# Mutating a nanobody against a putative pre-16S rRNA nuclease

The target is a putative pre-16S rRNA nuclease from a Clostridiales bacterium.

Target sequence: MQYFRKMGIDYGKARMGVAFSDLSCTIASADHIYKTQTEEKDLQYFKSLIAQKSVNLVVFGLPLNADGTVCEMTEVVQSFANKLKDFANVEVAFQDERYTSFEAEEYLKEAGIKWEKRKELLDKVSAQIILQNYLDEHPKQ

Starting nanobody, numbered sequentially rather than by an antibody scheme: QVQLVESGGGLVQVGGSLRLSCVVSGSRSGITGMGWYRQAPGKRREMVADIILNDNIIYAGSVKGRFTISRDNAKKTSYLQMNNVKPEDTGVYYCRLFLSRIYWGQGTQVTVSS

Co-folded model of the target and the binder:
């Protein structure tokens, strides 16, 4: 029986947070921060990572205005996701991320992590939240 | 629905030990981001021990070396081993789970008597 992981991406122009699911696709775990480079380098990087981790679905956080309408970053993320879908031959999905920064910040604050270290972790925590929300809303059975 | 149930609290003498357990139900499998927090009377809830993003274990300075957090993913359970307890460890102990949001248990009372 072949097993696949899901990947979560908190897309950013400077940095991207990356999370992976377990093989049962029930728990998301933050993995690392990737420093954004050129689009060509970014696509190649993720194509290689997708193959290495046996990923069959990449879930992108979808940045929206507070009222749920699209913003300029919405189109940026959708454009990159569609290019990755074709380039890496992988499925992509989107997850509303309007609350991820608040949840990430509250989690780290409650643990007593200082502002400087929180800044380093936020993208990772956000990527985990994005992926975990997706997994919870789309159970395998 | 995700629910957290703490157990193992009670009365313990200064210098003694207790082991707290927190069982997670309603989650499909596995757990991540488990922590233990406590609230003394008249005080704010404070972190005791936390496993951040399954990577790093952090302890409050007041319990470092005396308390140990651990977990058993197969049993969906987090543990807090409390050794060499002091009067200032008295309070209600809550487990915390982080998946996409924070979940709290109902709390278990620990009372340290001399």
């Amino acid at each position: 029986m072949q097993y696949f992981r899901k990947m979560g991406i908190d897309y950013g122009k400077a940095r991207m947070g990356v999370a992976f699911s377990d093989l049962s696709c029930t728990i998301a775990s933050a993995d690392h921060i990737y420093k954004t480079q050129t689009e060509e380098k970014d696509l190649q990087y993720f194509k290689s990572l997708i193959a290495q981790k046996s990923v069959n679905l990449v879930v992108f956080g979808l940045p929206l205005n507070a009222d749920g309408t699209v913003c300029e970053m919405t189109e940026v993320v959708q454009s990159f996701a569609n290019k990755l879908k074709d380039f890496a031959n992988v499925e992509v999905a989107f997850q509303d991320e309007r609350y991820t920064s608040f949840e990430a910040e509250e989690y780290l604050k409650e643990a007593g992590i200082k502002w400087e270290k929180r800044k380093e972790l936020l993208d990772k925590v956000s990527a985990q939240i994005i992926l975990q929300n997706y997994l919870d809303e789309h159970p395998k059975q | 629905q995700v629910q957290l149930v703490e157990s193992g609290g009670g009365l313990v003498q200064v210098g003694g030990s207790l082991r707290l357990s927190c069982v997670v139900s309603g989650s499909r499998s596995g757990i991540t981001g488990m922590g233990w927090y406590r609230q003394a009377p008249g005080k704010r809830r404070e972190m005791v021990a936390d496993i951040i993003l399954n990577d790093n274990i952090i302890y409050a300075g007041s319990v470092k070396g005396r308390f140990t957090i651990s977990r058993d993913n197969a049993k969906k359970t987090s543990y807090l081993q409390m050794n060499n307890v002091k009067p200032e460890d008295t309070g209600v102990y809550y487990c915390r789970l982080f998946l996409s949001r924070i979940y709290w248990g109902q709390g278990t009372q620990v009372t340290v008597s001399s």

Every structure and binding outcome below is a computational prediction, not a measurement.

1. Gain, loss or no change from G30N with F98W? In the starting binder, Gly30 (CDR1) grazes target Ile27, and Phe98 (CDR3) rests on target Tyr107, Val125 and Ile129. Prediction: essentially no change, so the start remains the best design so far. Asn30 hydrogen-bonds to target Ala28 and Ser29, while Trp98 trades target Val125 for Ala104 and Leu108. Binder Arg28 loses its salt bridge to target Asp136, and the gains and losses may simply cancel.

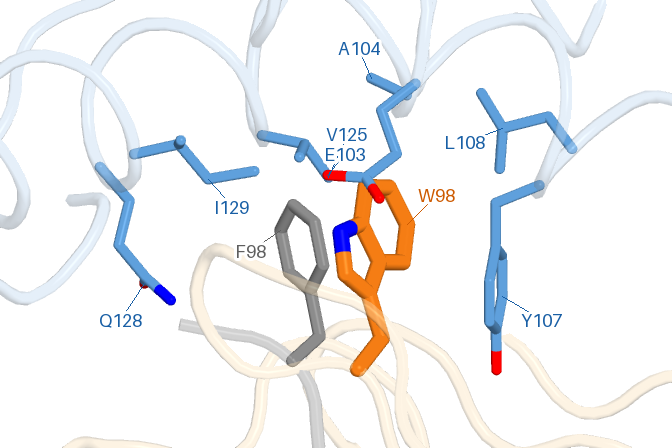
F98W beside target Ala104, Tyr107, Leu108 and Ile129, with the old side chain gray, the new one orange and target residues blue. In every panel, a dashed line is a polar contact in that particular model; the description keeps to bonds found in a majority of the models.

2. If the I52Y variant were made, would it lose grip on the target? Binder Ile52, in CDR2, lies against target Tyr107 and Ile113. Prediction: yes, its grip would loosen greatly. No reliable bound arrangement emerges, so there are no new contacts to read. A long, rigid ring may not fit where the compact hydrocarbon side chain sits.

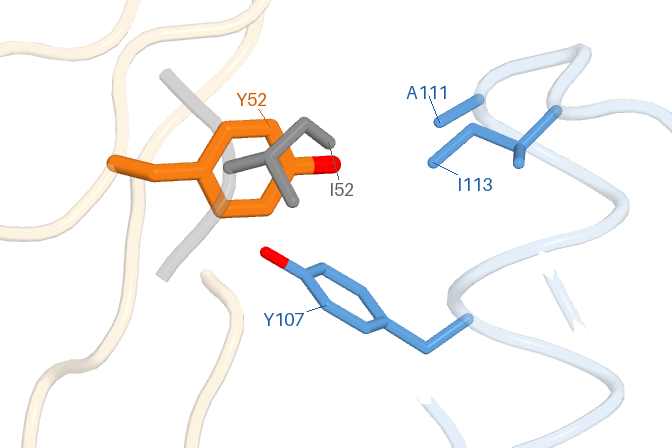
I52Y laid onto the earlier design's pose, near target Tyr107, Ala111 and Ile113.

3. Is G33L with R101Y likely to make the binder stickier toward the target? Binder Gly33 (CDR1) only brushes target Tyr107, as Arg101 (CDR3) does target Glu103. Prediction: no, likely less sticky. Leu33 reaches target Tyr107, Val125 and Ile129, but Tyr101 finds no lasting partner, and binder Ile52 slips off target Ile113. Leucine may displace its neighbors, or the positive charge near target Glu103 may be missed; the pair cannot tell us which.

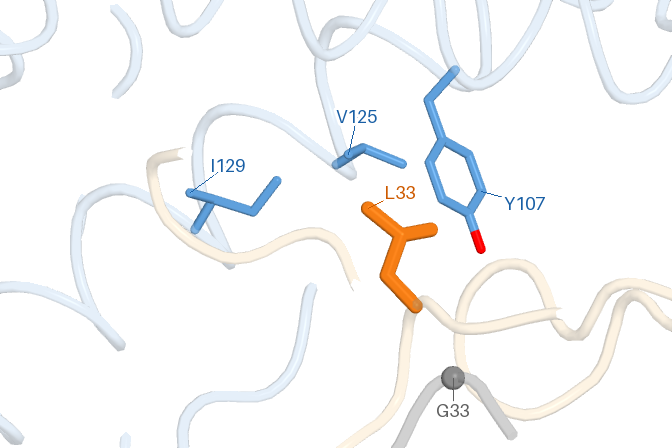
G33L with target Tyr107, Val125 and Ile129.

4. How does R28I affect the binder's affinity for the target? Binder Arg28, in CDR1, touches target Thr26 and forms a salt bridge with target Asp136. Prediction: affinity decreases. Ile28 cannot pair with a charge and holds no steady contact. Binder Leu53 also leaves target Tyr107, and binder Asp55 loses its salt bridge to target Lys124, so the cost may come from a wider shift in the pose.

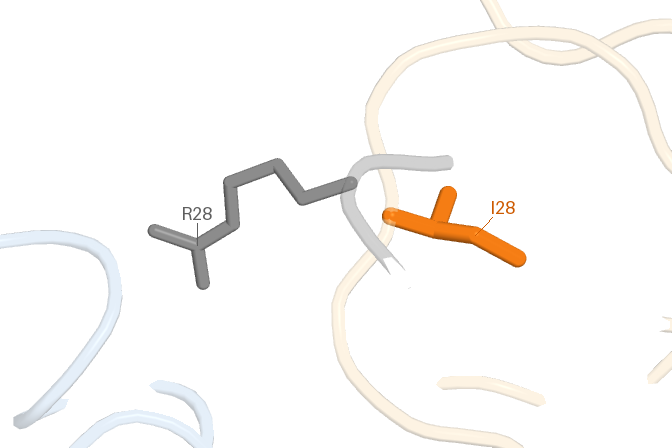
R28I, with the old binder laid onto the new pose and no target residue near enough to draw.

5. Gain, loss or no change from I52T? This mutation again replaces the binder isoleucine that rests on target Tyr107 and Ile113. Prediction: a large loss. The model cannot place the binder with confidence. Threonine keeps the branched shape but is smaller and more polar. Taken with step 2, this suggests that the site needs both the size and the nonpolar surface of isoleucine.

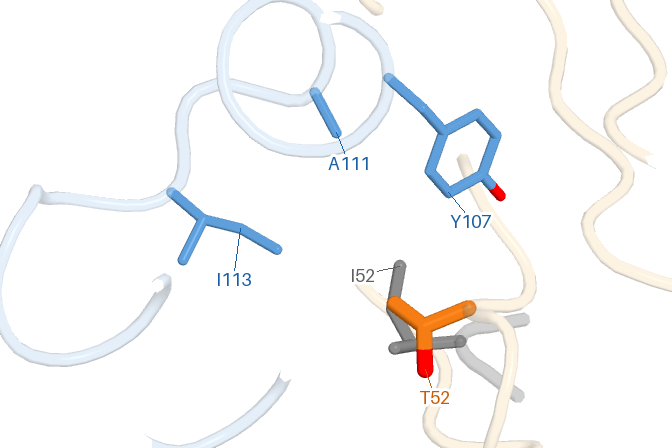
I52T near target Tyr107, Ala111 and Ile113.

6. Would a G33V variant lose grip on the target? Binder Gly33 has no side chain and makes only glancing contact with target Tyr107. Prediction: yes, its grip would loosen sharply. No convincing complex forms. Size alone is a poor explanation, because the variant with the larger Leu33 still docks in step 3. Valine branches right beside the backbone, which may be awkward here.

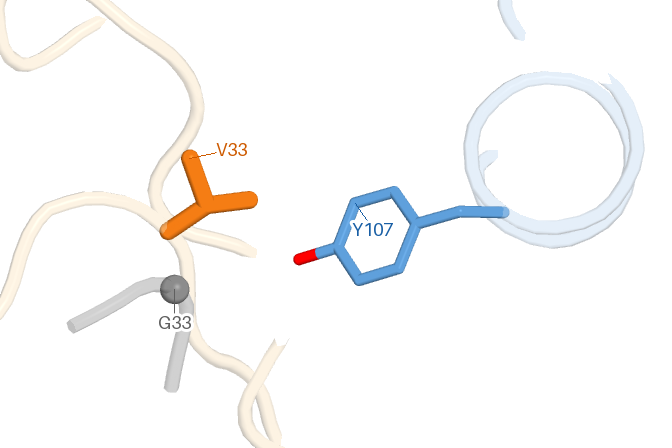
G33V next to target Tyr107.

7. Are G30W and I51Q together likely to make the binder stickier? Binder Gly30 skims target Ile27, and binder Ile51 (CDR2) hardly meets target Tyr107. Prediction: no, likely less sticky. Trp30 settles on target Ile27, while Gln51 makes no stable contact. The binder's framework residue Tyr37 loses its packing on target Glu110 and its hydrogen bond to the backbone of target Ala111. That weakened edge may outweigh the ring's new contact, though either mutation could be the cause.

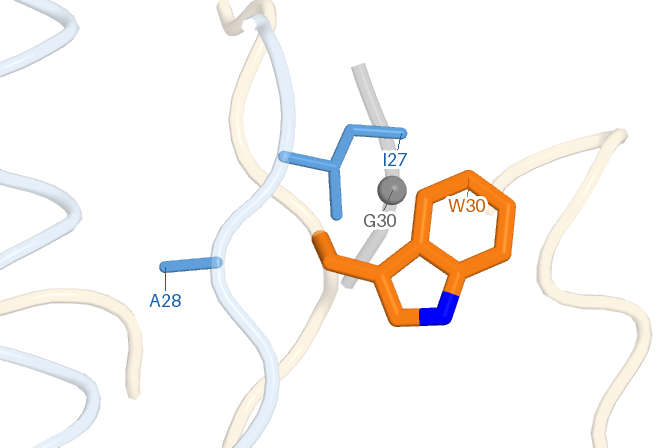
G30W near target Ile27 and Ala28, with the old binder laid onto the new pose.

8. What does G30W with F98H do to affinity? Binder Gly30 lies at the fringe of target Ile27, while Phe98 covers target Tyr107, Val125 and Ile129. Prediction: affinity decreases steeply. The binder has no well-defined position. Since a Trp30 variant docks in step 7, suspicion falls on placing polar histidine against a hydrophobic patch, but F98H is not tested alone.

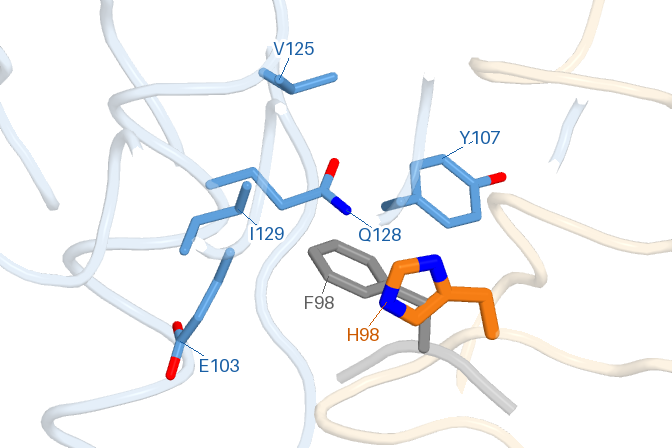
F98H among target Tyr107, Val125 and Ile129.

9. Gain, loss or no change from L53H? Binder Leu53, in CDR2, contacts target Tyr107 and Val125, and its backbone hydrogen-bonds to that tyrosine. Prediction: a large loss. The modelled binding mode becomes uncertain. Histidine could in principle make the same backbone bond, so the likelier problem is a flat, polar ring taking the place of an aliphatic side chain.

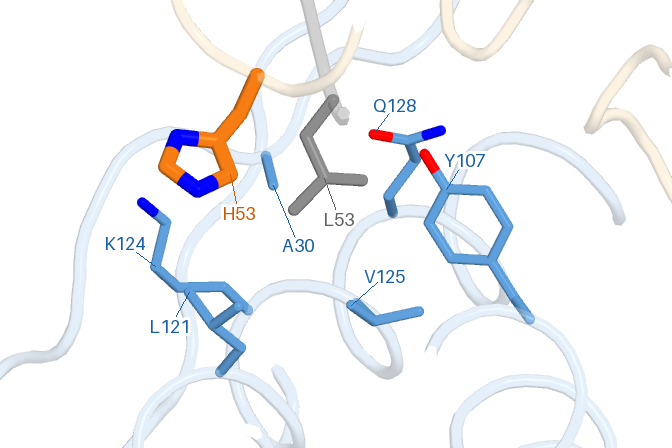
L53H laid onto the earlier design's pose, near target Tyr107, Lys124 and Val125.

10. If R28I and G30L were made together, would the binder lose grip? Binder Arg28 contacts target Thr26 and Asp136, and binder Gly30 just reaches target Ile27. Prediction: yes, its grip would loosen greatly. No trustworthy pose is found. R28I alone does less harm in step 4, so Leu30 seems to add to the damage in this pairing, perhaps by changing the shape of CDR1.

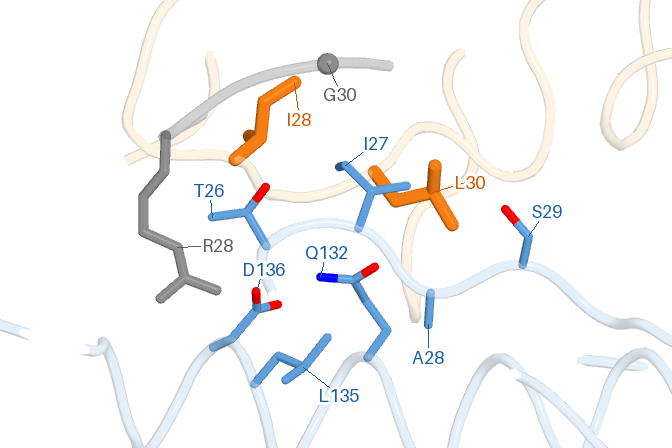
R28I and G30L laid onto the earlier design's pose, near target Thr26, Ile27 and Asp136.

11. Is F98L likely to make the binder stickier? Binder Phe98 spreads its ring across target Tyr107, Val125 and Ile129. Prediction: yes, likely stickier, and this becomes the best design so far. Leu98 keeps target Tyr107 and Ile129. Binder Ser29 now hydrogen-bonds to target Asp136, and the backbone of binder Gly30 to target Gln132. A smaller side chain that is still hydrophobic may let the binder settle differently. The Arg28 salt bridge disappears, so the binder evidently can do without it.

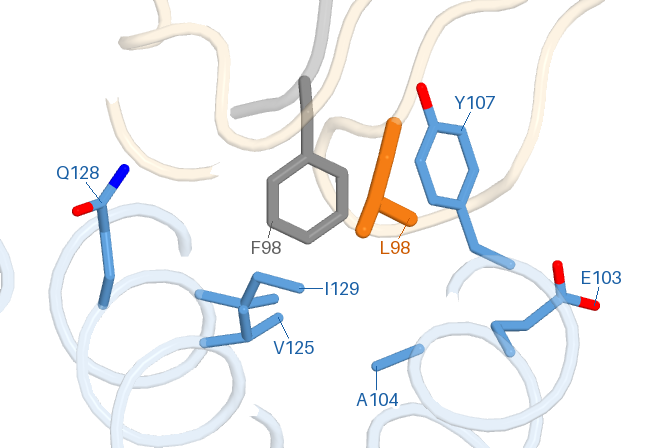
F98L with target Ala104, Tyr107, Val125 and Ile129.

12. How do I52L and L98M affect affinity? In the best design so far, binder Ile52 nestles among target Tyr107, Leu108, Ile113 and Leu121, and Leu98 touches target Tyr107 and Ile129. Prediction: affinity decreases greatly. The model offers no dependable complex. Both mutations preserve hydrophobic character, which suggests that exact shape matters at one or both positions.

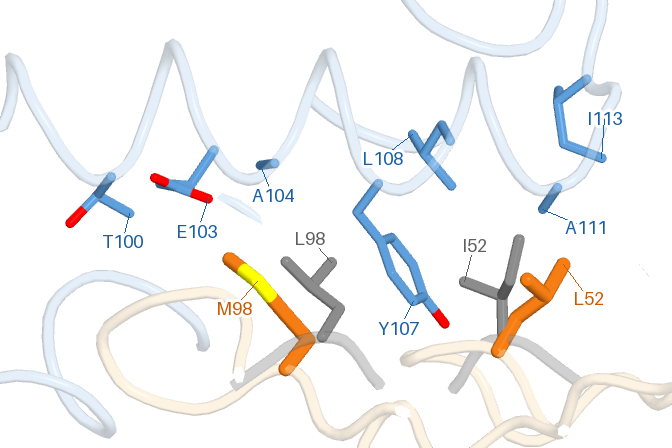
I52L and L98M near target Ala104, Tyr107, Leu108 and Ile113.

13. Gain, loss or no change from G30A with G33A? Binder Gly30 bonds through its backbone to target Gln132, and Gly33 sits at the edge of target Tyr107. Prediction: a gain, and both alanines join Leu98 in the best design so far. Ala30 keeps the backbone bond, and Ala33 presses on target Tyr107. The backbones of binder Gly35 and Arg96 also gain hydrogen bonds to that tyrosine, and binder Arg101 meets target Glu103. Methyl groups may fill a little space and steady CDR1, though neither mutation can be credited alone.

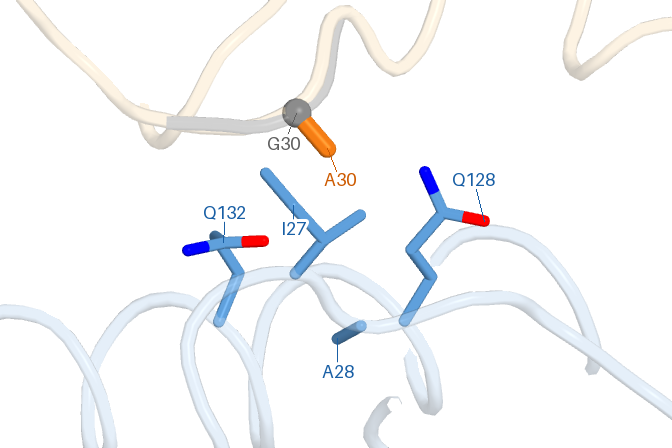
G30A near target Ile27, Ala28, Gln128 and Gln132.

14. Would a variant with L53F and I58L lose grip on the target? In the binder's CDR2, Leu53 now lies on target Ala30, Lys124 and Val125, and Ile58 on target Ile113. Prediction: yes, its grip would loosen greatly. Phe53 adds target Leu121 and Leu58 adds target Ala111, yet the binder's CDR1 loses its hydrogen bonds to target Gln132 and Asp136, bonding to Gln128 instead. The extra packing in CDR2 may come at the price of pulling the neighboring loop out of place.

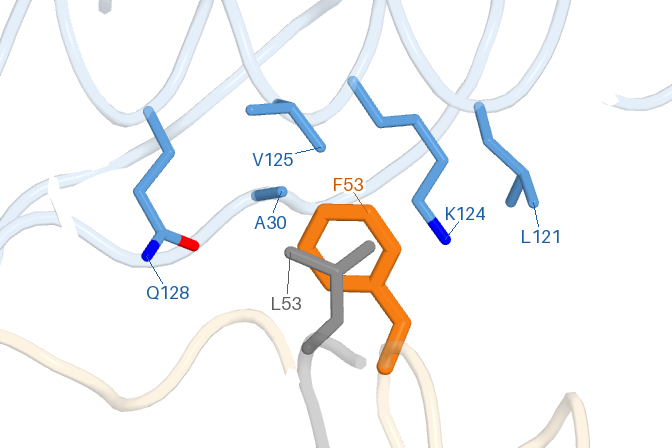
L53F with target Ala30, Leu121, Lys124 and Val125.

15. Is S29G with R96E likely to make the binder stickier? Binder Ser29 touches target Gln132 and hydrogen-bonds to Asp136. Binder Arg96, in CDR3, packs against and hydrogen-bonds to target Tyr107, and forms a salt bridge with Glu110. Prediction: no, likely far less sticky. The binder cannot be docked with any certainty. Glu96 would probably repel target Glu110, and Gly29 lacks the hydroxyl that can bond to target Asp136. Either change could contribute.

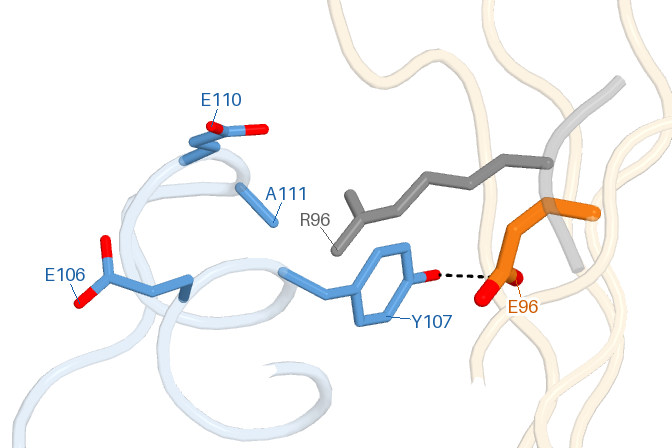
R96E near target Glu106, Tyr107 and Glu110.

16. What is the effect of N56V on affinity? Binder Asn56, in CDR2, leans on target Leu121. Prediction: no discernible effect, so Asn56 stays. Val56 touches the same leucine and nothing more. Making this side chain nonpolar without extending its reach appears to achieve little.

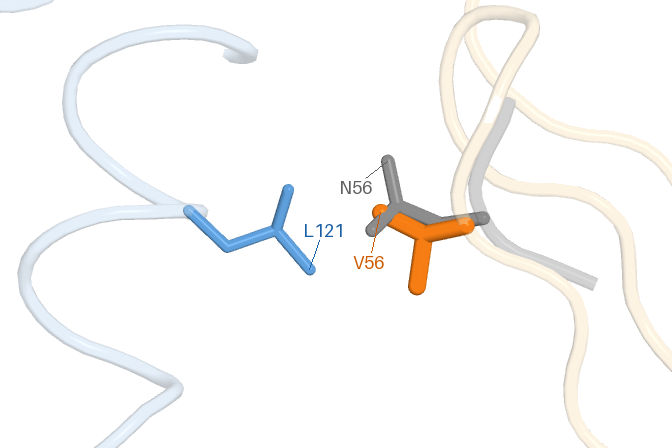
N56V beside target Leu121.

17. Gain, loss or no change from T32A with N56Y? Binder Thr32 (CDR1) contacts target Val125 and Ile129, and Asn56 contacts target Leu121. Prediction: a gain, and both mutations enter the best design so far. Ala32 retains only target Ile129, while Tyr56 spans target Ile113, Lys117 and Leu121. Binder Ile52 regains target Tyr107, although binder Ile58 leaves target Ile113. The ring's longer reach is a plausible reason, but the smaller residue at binder position 32 may also help.

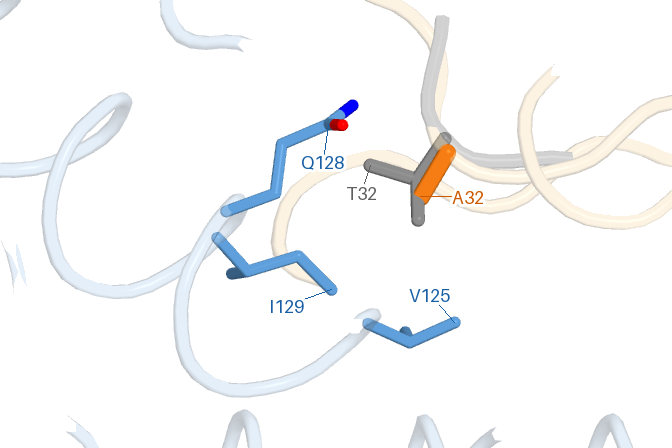
T32A near target Val125, Gln128 and Ile129.

18. If L53R and R96F were made together, would the binder lose grip? Binder Leu53 rests on target Ala30, Lys124 and Val125, while Arg96 holds target Tyr107 and pairs with Glu110. Prediction: yes, its grip would loosen drastically. No credible bound structure results. Arg53 would bring a positive charge close to target Lys124, and Phe96 cannot form the salt bridge. Both are reasonable suspects, and this step does not separate them.

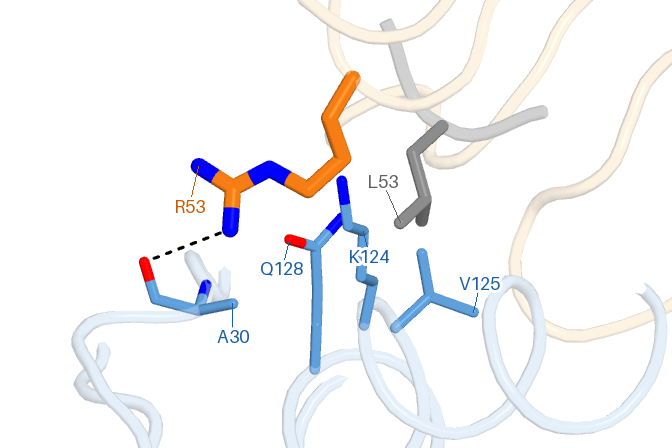
L53R near target Ala30, Lys124, Val125 and Gln128.

The best design overall comes from step 17 and carries G30A, T32A, G33A, N56Y and F98L. It is predicted to bind far better than the start, with a confidently modelled interface.

Final sequence: QVQLVESGGGLVQVGGSLRLSCVVSGSRSAIAAMGWYRQAPGKRREMVADIILNDYIIYAGSVKGRFTISRDNAKKTSYLQMNNVKPEDTGVYYCRLLLSRIYWGQGTQVTVSS

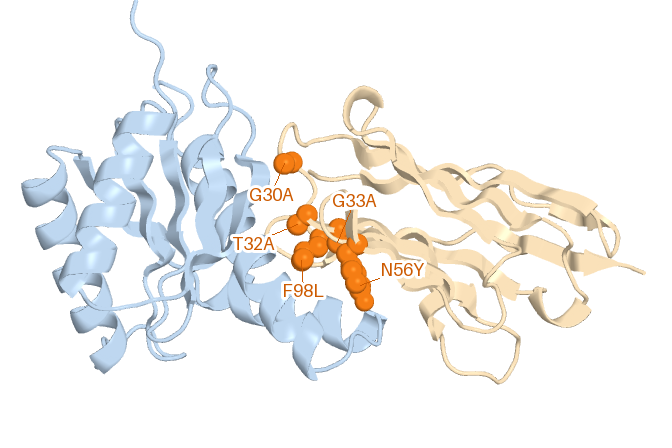
The whole final complex, with the target pale blue, the binder pale orange and side chains that differ from the start as orange spheres.

What does this target want from a binder? The predictions favor a close fit around target Tyr107 and the hydrophobic helix surfaces beside it. Binder Ala33, Ile52, Arg96, Leu98 and Ile102 all pack against that tyrosine, while Asp50 and the Gly35 backbone hydrogen-bond to it. The favored side chains are isoleucine at binder position 52, leucine at 53 against target Val125, and leucine at 98 against target Ile129. Alanines at binder positions 30, 32 and 33 and a tyrosine at 56, reaching target Ile113, Lys117 and Leu121, are favored too, though each arrives as part of a pair.

Around this core, the predictions favor keeping the polar partners: binder Arg96 and Tyr37 at target Glu110, binder Ser29 at target Asp136, and the backbone of binder Ala30 at target Gln132. They argue against tyrosine or threonine at binder position 52, histidine at 53, valine at 33 and isoleucine at 28. With less certainty, because the evidence comes from paired mutations, they also disfavor other replacements for Leu53, histidine at 98 and removing the positive charge at 96. Added bulk can make new contacts and still weaken predicted binding, so judge each mutation by what happens across the whole interface.